# Mutating a minibinder against a bacterial Dps protein

The target was DNA protection during starvation protein (Dps), a ferritin-like bacterial protein that guards DNA under stress.

Target sequence: MKSNNLIELLNKNLSNLQLIYVKLHNYHWNVKGMNFKLIHEMTESYYDYFAEQYDEVAERIVQLGGKPFATLSDYSKNASLKEETKNDYDTKYILNSILSDFEALNKEYKEISKAAGDAEDAVTEALADDDVKWLEKEIWMVKASLY

Starting minibinder, 79 residues: YHDASYEQAHRYYNQAVWLSNNRDNFPSIRAFMDEASRRLREVQDFAARGEHYSPRARRLAPRTIRAYELLLKRAAKKL

Predicted structure:
């Protein structure tokens, strides 16, 4: 298989990474209450991670001969995650939203890993596997925080 | 400031990318595997010295090791 399907998956992932980056900033700014500092710091750690992944995914698309999406319009059209439009939430709402998005991203990276493996693209497979490992650890941490 | 550990990790990563794209430049699967194994050892040695590397370097080096492991696994299946 040529890398065209893989480039499409990576561009969708790129779009979702930008979307979750904005969403995590919304939570970072607007969380209120006793858990403010915990959530404020956690969302910052998360959006810093996704900013790094965003750059790495975009550069991988270029290395594969593709063109990374680079406009807000393209990200909006191609992302599958939902934007957060509220600014009044509690900690439980934020954690459940993050969990849902992380589970969706984890499934997306597993799809990328499988597609990269089918294309014999070891470099992209390793990239996706690294993100799966990070996400599964963070999903565990978020679930534990919800119980 | 200059992130020397990340720049070196990135050079190893770029070498893995080159190998992944240029298997046909080797005279045999064994020659490819010999080169990939030598480079894997280099990045493993780099990663082992990494206690004080930047966070970016500490993530990229193990990812590069994983890429080499996958390249070698696939090459071994074709012997």
């Amino acid at each position: 298989m040529k890398s065209n399907n893989l480039i499409e998956l990576l561009n969708k992932n790129l779009s979702n990474l930008q979307l979750i980056y904005v969403k995590l900033h919304n939570y970072h700014w607007n969380v209120k209450g006793m858990n403010f500092k915990l959530i404020h710091e956690m969302t910052e750690s998360y959006y810093d991670y996704f900013a790094e992944q965003y750059d790495e995914v975009a550069e991988r698309i270029v290395q594969l001969g593709g063109k990374p999406f680079a406009t807000l319009s393209d990200y909006s059209k191609n992302a599958s995650l939902k934007e957060e439009t509220k600014n009044d939430y509690d900690t439980k709402y934020i954690l459940n939203s993050i969990l849902s998005d992380f589970e969706a991203l984890n499934k997306e990276y597993k799809e990328i890993s499988k597609a990269a493996g089918d294309a014999e693209d070891a470099v992209t497979e390793a990239l996706a596997d690294d993100d799966v490992k990070w996400l599964e650890k963070e999903i565990w941490m978020v679930k534990a925080s919800l119980y | 400031y200059h992130d020397a550990s990340y720049e070196q990790a990135h050079r190893y990563y770029n070498q893995a990318v080159w190998l992944s794209n240029n298997r046909d430049n080797f005279p045999s699967i064994r020659a490819f595997m010999d080169e990939a194994s030598r480079r894997l050892r280099e990045v493993q040695d780099f990663a082992a010295r990494g206690e004080h590397y930047s966070p970016r370097a500490r993530r990229l080096a193990p990812r590069t090791i994983r890429a080499y492991e996958l390249l070698l696994k696939r090459a071994a299946k074709k012997l």

The site was mostly helical. It combined a nonpolar patch, formed by the target's Ala122, Val123, Ala126 and Leu127, with acidic neighbours such as Glu52, Glu56, Glu120, Glu125, Asp129 and Asp130. The binder faced it with helices 1 and 3.

All structures here were predicted, and every outcome was computed from them rather than measured. Each step mutated the binder and was compared with the parent sequence, meaning the best design up to that point.

## Step 1: Arg59Tyr and Leu70Pro

Both mutations fell in helix 3, where Arg59 lay against the target's Tyr49 and formed a salt bridge with its Glu52, while Leu70 covered the target's Ala122, Glu125 and Ala126. Predicted affinity following the pair turned out far lower, and the parent sequence stayed.

No reliable bound arrangement emerged. Proline may have distorted the helix, and tyrosine lacks arginine's charge, but their effects could not be separated.

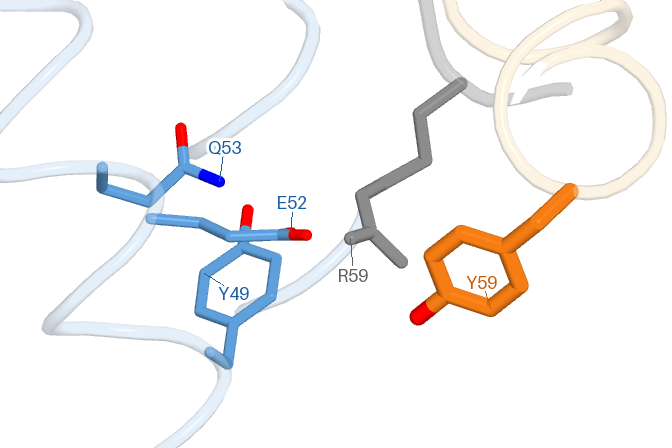
Arg59Tyr laid onto the parent's pose, with the old side chain gray, the new one orange and the target's Tyr49, Glu52 and Gln53 blue. Here and below, any dashes link polar atoms that lie close in one sampled model; the text follows the consensus of the predictions, so the two can differ.

## Step 2: Arg59Ile

Arg59Ile alone replaced the partner of the target's Tyr49 and Glu52 with a branched hydrocarbon. The variant's modelled interaction lost strength against the parent sequence, and it was dropped. Its placement was uncertain, but losing the charge pair with Glu52 was a plausible cause.

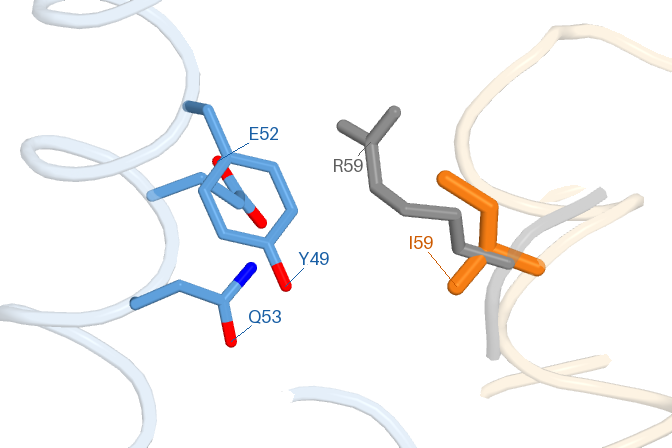
Arg59Ile beside the target's Tyr49, Glu52 and Gln53.

## Step 3: Ala67Tyr

Ala67Tyr enlarged a helix 3 residue that only grazed the target's Ala122, Val123 and Ala126. As a result, predicted affinity decreased sharply, so alanine stayed. The complex could not be modelled with confidence. Light contact need not mean spare room, and the ring probably did not fit.

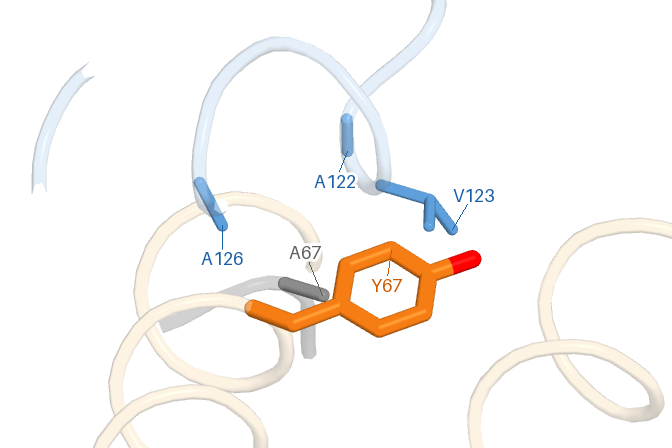
Ala67Tyr with the target's Ala122, Val123 and Ala126.

## Step 4: Ser20Asp

In helix 1, Ser20 brushed the target's Ala122 and Val123. With Ser20Asp, the computed association seemed to hold, and the parent sequence was retained. The new carboxylate sat near the target's Asp121, where like charges may have cancelled any benefit of a larger side chain.

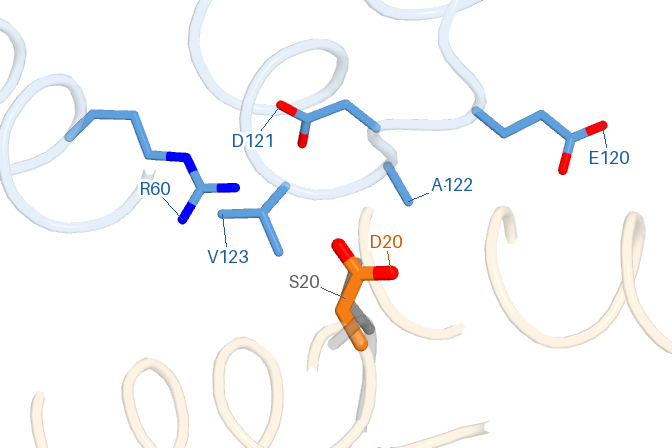
Ser20Asp with the target's Arg60 and Glu120 through Val123.

## Step 5: Val17Ile and Arg59Ser

Val17 in helix 1 rested on the target's Gln63 and Val123, and the binder's Arg59 met the target's Tyr49 and Glu52. Expected affinity following Val17Ile and Arg59Ser turned out lower, and neither was kept.

No dependable structure was available. Removing Arg59 could account for the decline, as in step 2, so isoleucine's own effect remained unknown.

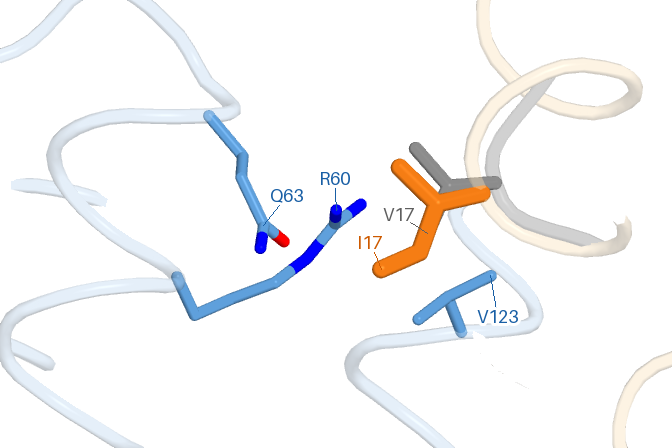
Val17Ile near the target's Arg60, Gln63 and Val123.

## Step 6: Leu70Ala

Leu70Ala cut back the side chain covering the target's Ala122, Glu125 and Ala126 to a methyl group. The predicted interaction lost much of its strength, and leucine stayed. The variant had no well-defined position on the target. Because alanine suits helices, lost nonpolar packing was a likelier cause than a disturbed backbone.

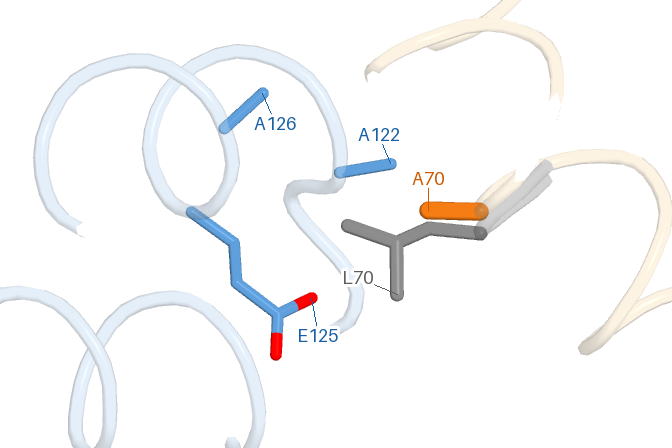
Leu70Ala with the target's Ala122, Glu125 and Ala126.

## Step 7: Ser20Tyr and Leu70Asn

Ser20Tyr added a ring where serine had skimmed the target's Ala122 and Val123, and Leu70Asn put an amide where leucine had met the target's Ala122, Glu125 and Ala126. As a result, computed affinity decreased, and both were discarded.

The binding geometry was unresolved. Polar asparagine probably replaced leucine poorly on this surface, although tyrosine's share was not isolated.

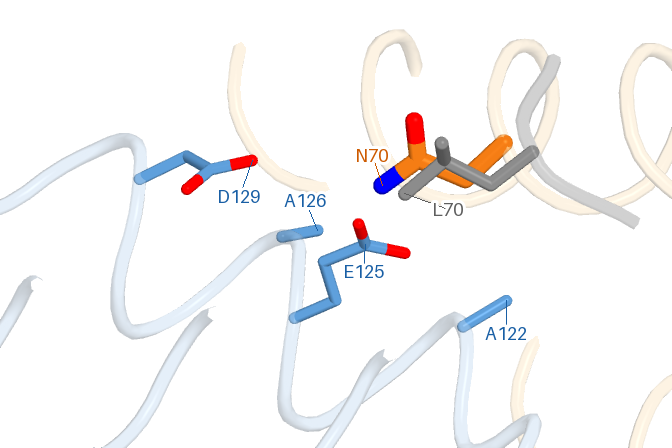
Leu70Asn with the target's Ala122, Glu125, Ala126 and Asp129.

## Step 8: Ala16Tyr

Ala16 in helix 1 made only glancing contact with the target's Val123. With Ala16Tyr, the modelled association seemed to deteriorate severely, leaving the parent sequence in place. No convincing complex was obtained, but the bulky ring may have held helix 1 away from the target or disturbed the binder's fold.

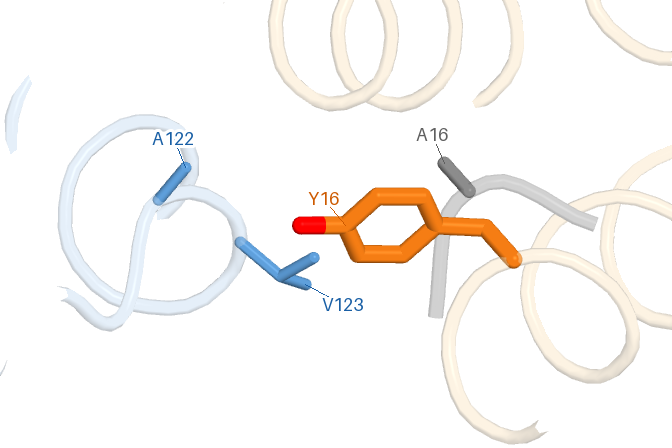
Ala16Tyr beside the target's Ala122 and Val123.

## Step 9: Arg74His

Arg74, late in helix 3, lay against the target's Glu120 and Ala122 and formed a salt bridge with its Glu125. Predicted affinity following Arg74His turned out higher, and this variant became the parent sequence.

Histidine kept the packing, added the target's Gly117 and hydrogen-bonded to Glu125. Elsewhere, the binder's Arg56 stopped packing against the target's Glu52. The compact ring perhaps fitted closely enough to outweigh the lost salt bridge to Glu125.

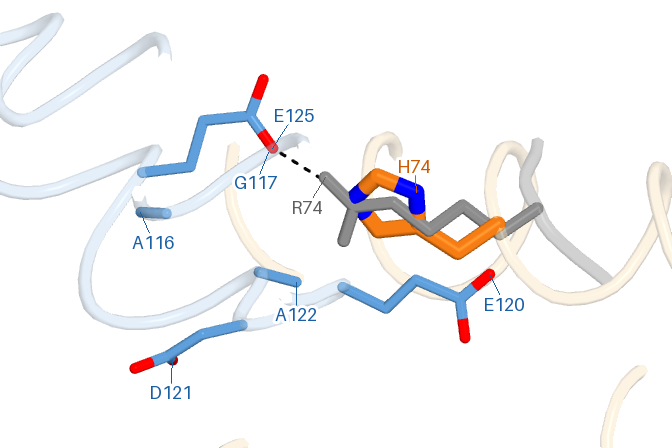
Arg74His among the target's Gly117, Glu120, Ala122 and Glu125.

## Step 10: Arg23Lys

Arg23Lys changed a helix 1 residue that formed a salt bridge with the target's Glu120. The variant's computed interaction kept roughly the strength of the parent sequence, and it was not adopted.

Lysine hydrogen-bonded to the backbone of Glu120 instead, while the binder's His74 lost its packing against the target's Ala122. Either basic residue apparently served here.

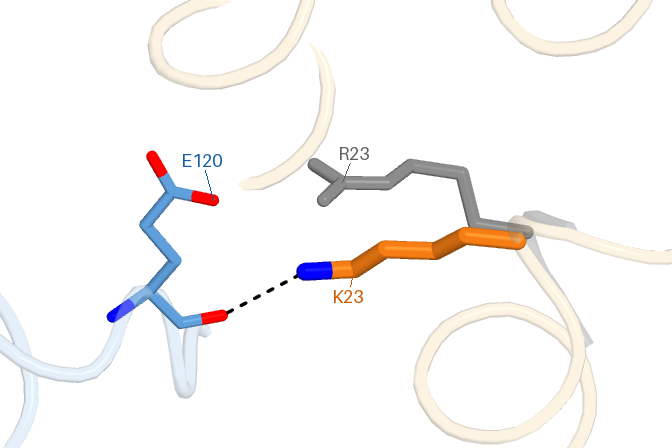
Arg23Lys next to the target's Glu120.

## Step 11: Arg63Met

Arg63 in helix 3 paired with the charge of the target's Glu56 and lay along its Ala126, Leu127 and Asp130. After Arg63Met, expected affinity held about level, so the parent sequence stayed.

Methionine preserved the packing, and the binder's Arg59 took up a salt bridge with the target's Glu56. That compensation may explain why the charge was dispensable.

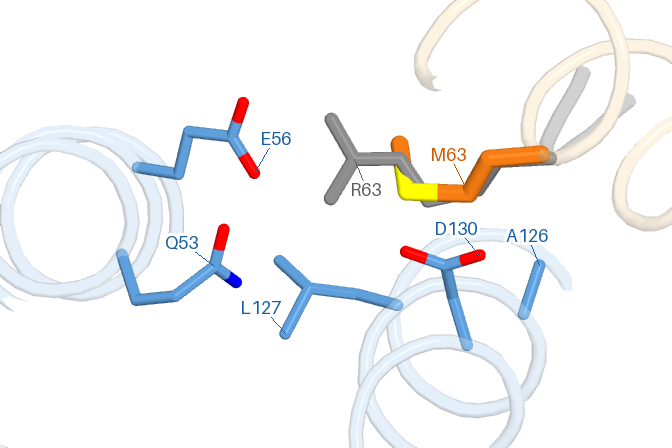
Arg63Met with the target's Glu56, Ala126, Leu127 and Asp130.

## Step 12: Ser20Gln

In this parent sequence, Ser20 scarcely reached the target's Val123. With Ser20Gln, the predicted association seemed to improve, and the mutation was carried forward alongside Arg74His.

Glutamine nestled against the target's Asp121 and Val123, hydrogen-bonding to Asp121 and to the backbone of Ala122 and Val123. Its longer, neutral side chain can both donate and accept hydrogen bonds, which probably suited this stretch better than aspartate had.

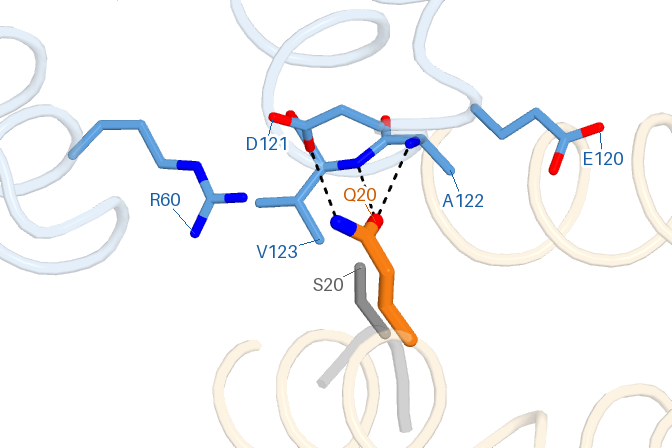
Ser20Gln with the target's Arg60 and Glu120 through Val123.

## Step 13: Ala16Tyr

Ala16Tyr was tried on the updated parent sequence, where alanine still lightly touched the target's Val123. Modelled affinity turned out far lower, and the mutation was rejected. Again the binder could not be placed reliably, suggesting that the intervening mutations had made no room for a ring.

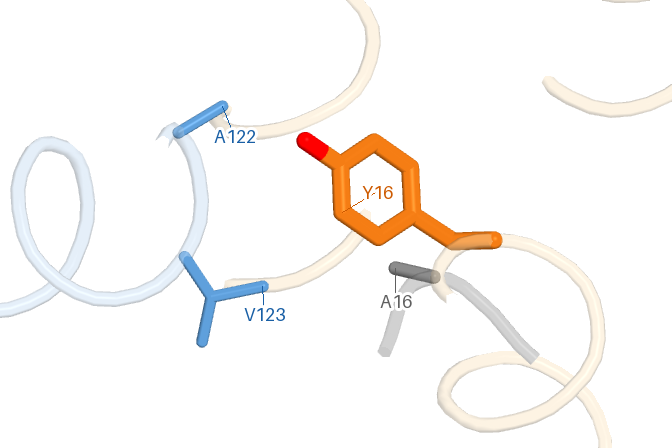
Ala16Tyr with the target's Ala122 and Val123.

## Step 14: Leu70Val

Leu70Val shortened the side chain spanning the target's Ala122, Glu125 and Ala126 while keeping it nonpolar. The predicted interaction lost a great deal of strength against the parent sequence, which was retained.

Valine still met Ala122 and Glu125 but missed Ala126. The binder's Arg66 switched its salt bridge from the target's Asp129 to Asp130, and its His74 left the target's Gly117. New contacts from the binder's Arg23 and Ala67 evidently did not compensate. Leucine's reach and shape seemed to matter beyond its hydrophobicity.

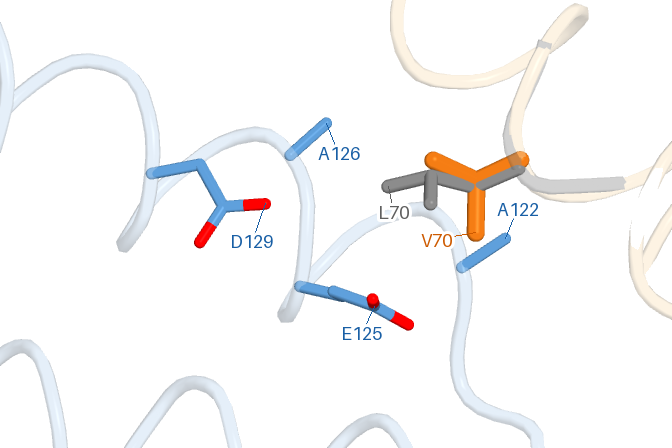
Leu70Val with the target's Ala122, Glu125, Ala126 and Asp129.

## Step 15: Arg66His

Arg66 in helix 3 leaned on the target's Ala126 and formed a salt bridge with its Asp129. As a result of Arg66His, computed affinity increased, and the mutation joined the parent sequence.

Histidine sat against both residues and hydrogen-bonded to Asp129, although the binder's Arg63 lost a salt bridge with the target's Asp130. As at position 74, a ring combining packing with a hydrogen bond may have served better than a flexible charged chain.

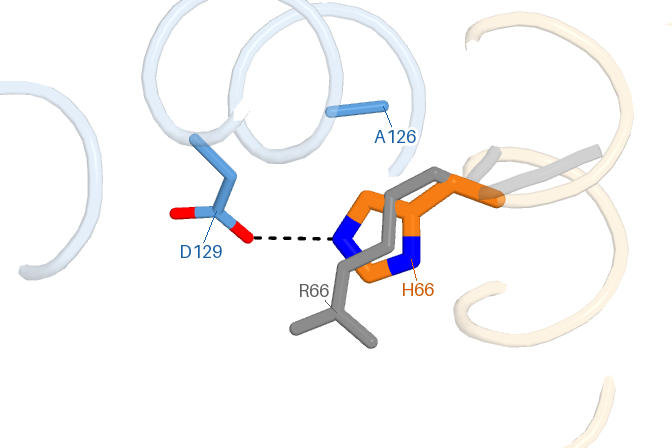
Arg66His beside the target's Ala126 and Asp129.

## Step 16: Val17Phe

In this parent sequence, Val17 rested on the target's Val123. With Val17Phe, the modelled association seemed to deteriorate, so valine stayed.

The ring contacted the target's Arg60 and Gln63 instead, and the binder's Gln20 also lost its packing against the target's Val123. Poorer coverage of that residue probably outweighed a restored salt bridge between the binder's Arg63 and the target's Asp130.

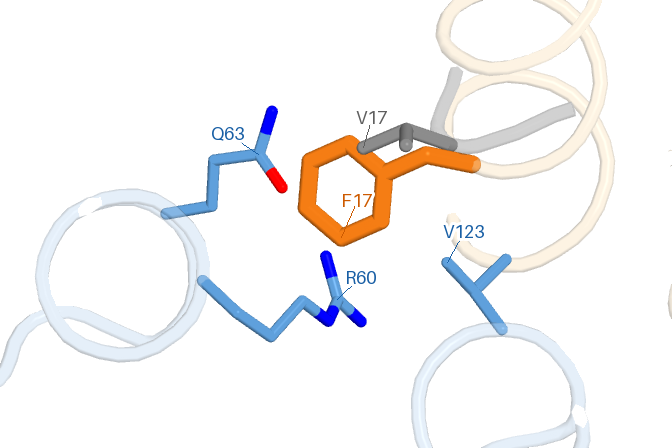
Val17Phe near the target's Arg60, Gln63 and Val123.

## Step 17: His10Lys and Asn21Ala

His10Lys and Asn21Ala changed helix 1 residues that had no consistent contact with the target. Predicted affinity following the pair turned out higher, and both were kept.

Lysine formed a salt bridge with the target's Glu59, alanine made no lasting contact, and the binder's Arg63 regained its bridge to the target's Asp130. The new charge pair may have helped, as may alanine's preference for helices, but neither mutation was tested alone.

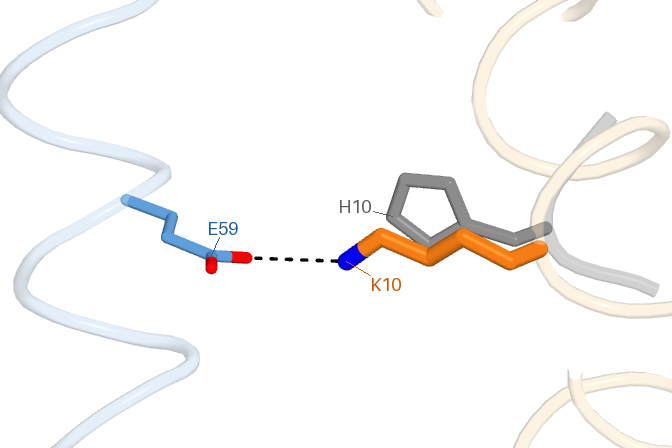
His10Lys with the target's Glu59.

## The resulting design

The best design overall carried His10Lys, Ser20Gln, Asn21Ala, Arg66His and Arg74His. It was predicted to bind far better than the start, with a confidently modelled interface.

Final sequence: YHDASYEQAKRYYNQAVWLQANRDNFPSIRAFMDEASRRLREVQDFAARGEHYSPRARRLAPRTIHAYELLLKHAAKKL

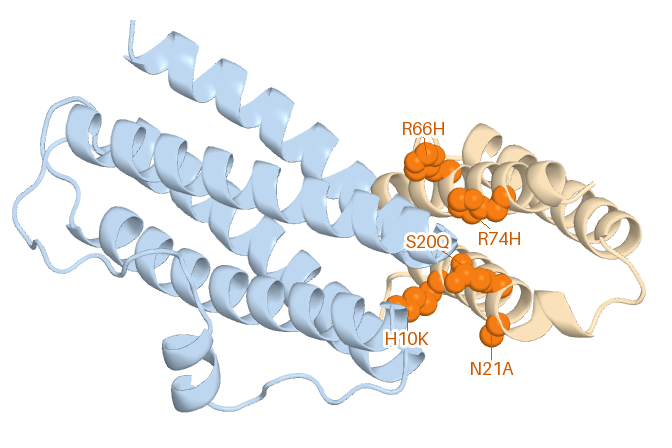
The whole final complex, with the target pale blue, the binder pale orange and side chains that differ from the start as orange spheres.

## What this target wants from a binder

The predictions favored a closely fitted nonpolar center. The binder's Leu70 spanned the target's Ala122, Glu125 and Ala126, with the binder's Leu71 alongside, while its Tyr13 and Val17 covered the target's Val123. Binder positions 16 and 67 did far better as alanine than as tyrosine.

Around that center, they favored side chains that both packed and hydrogen-bonded: glutamine at binder position 20 for the target's Asp121 and the adjoining backbone, and histidines at 66 and 74 for its Asp129 and Glu125.

Farther out, basic residues met the acidic surface. The binder's Arg56 and Arg59 paired with the target's Glu52, its Lys10 with the target's Glu59, and its Arg23 and Lys78 engaged the target's Glu120. Binder position 23 tolerated lysine, and position 63 tolerated a methionine that preserved its packing.

The predictions argued against shortening Leu70, removing the charge of Arg59, or placing aromatic rings at binder positions 16, 17 and 67.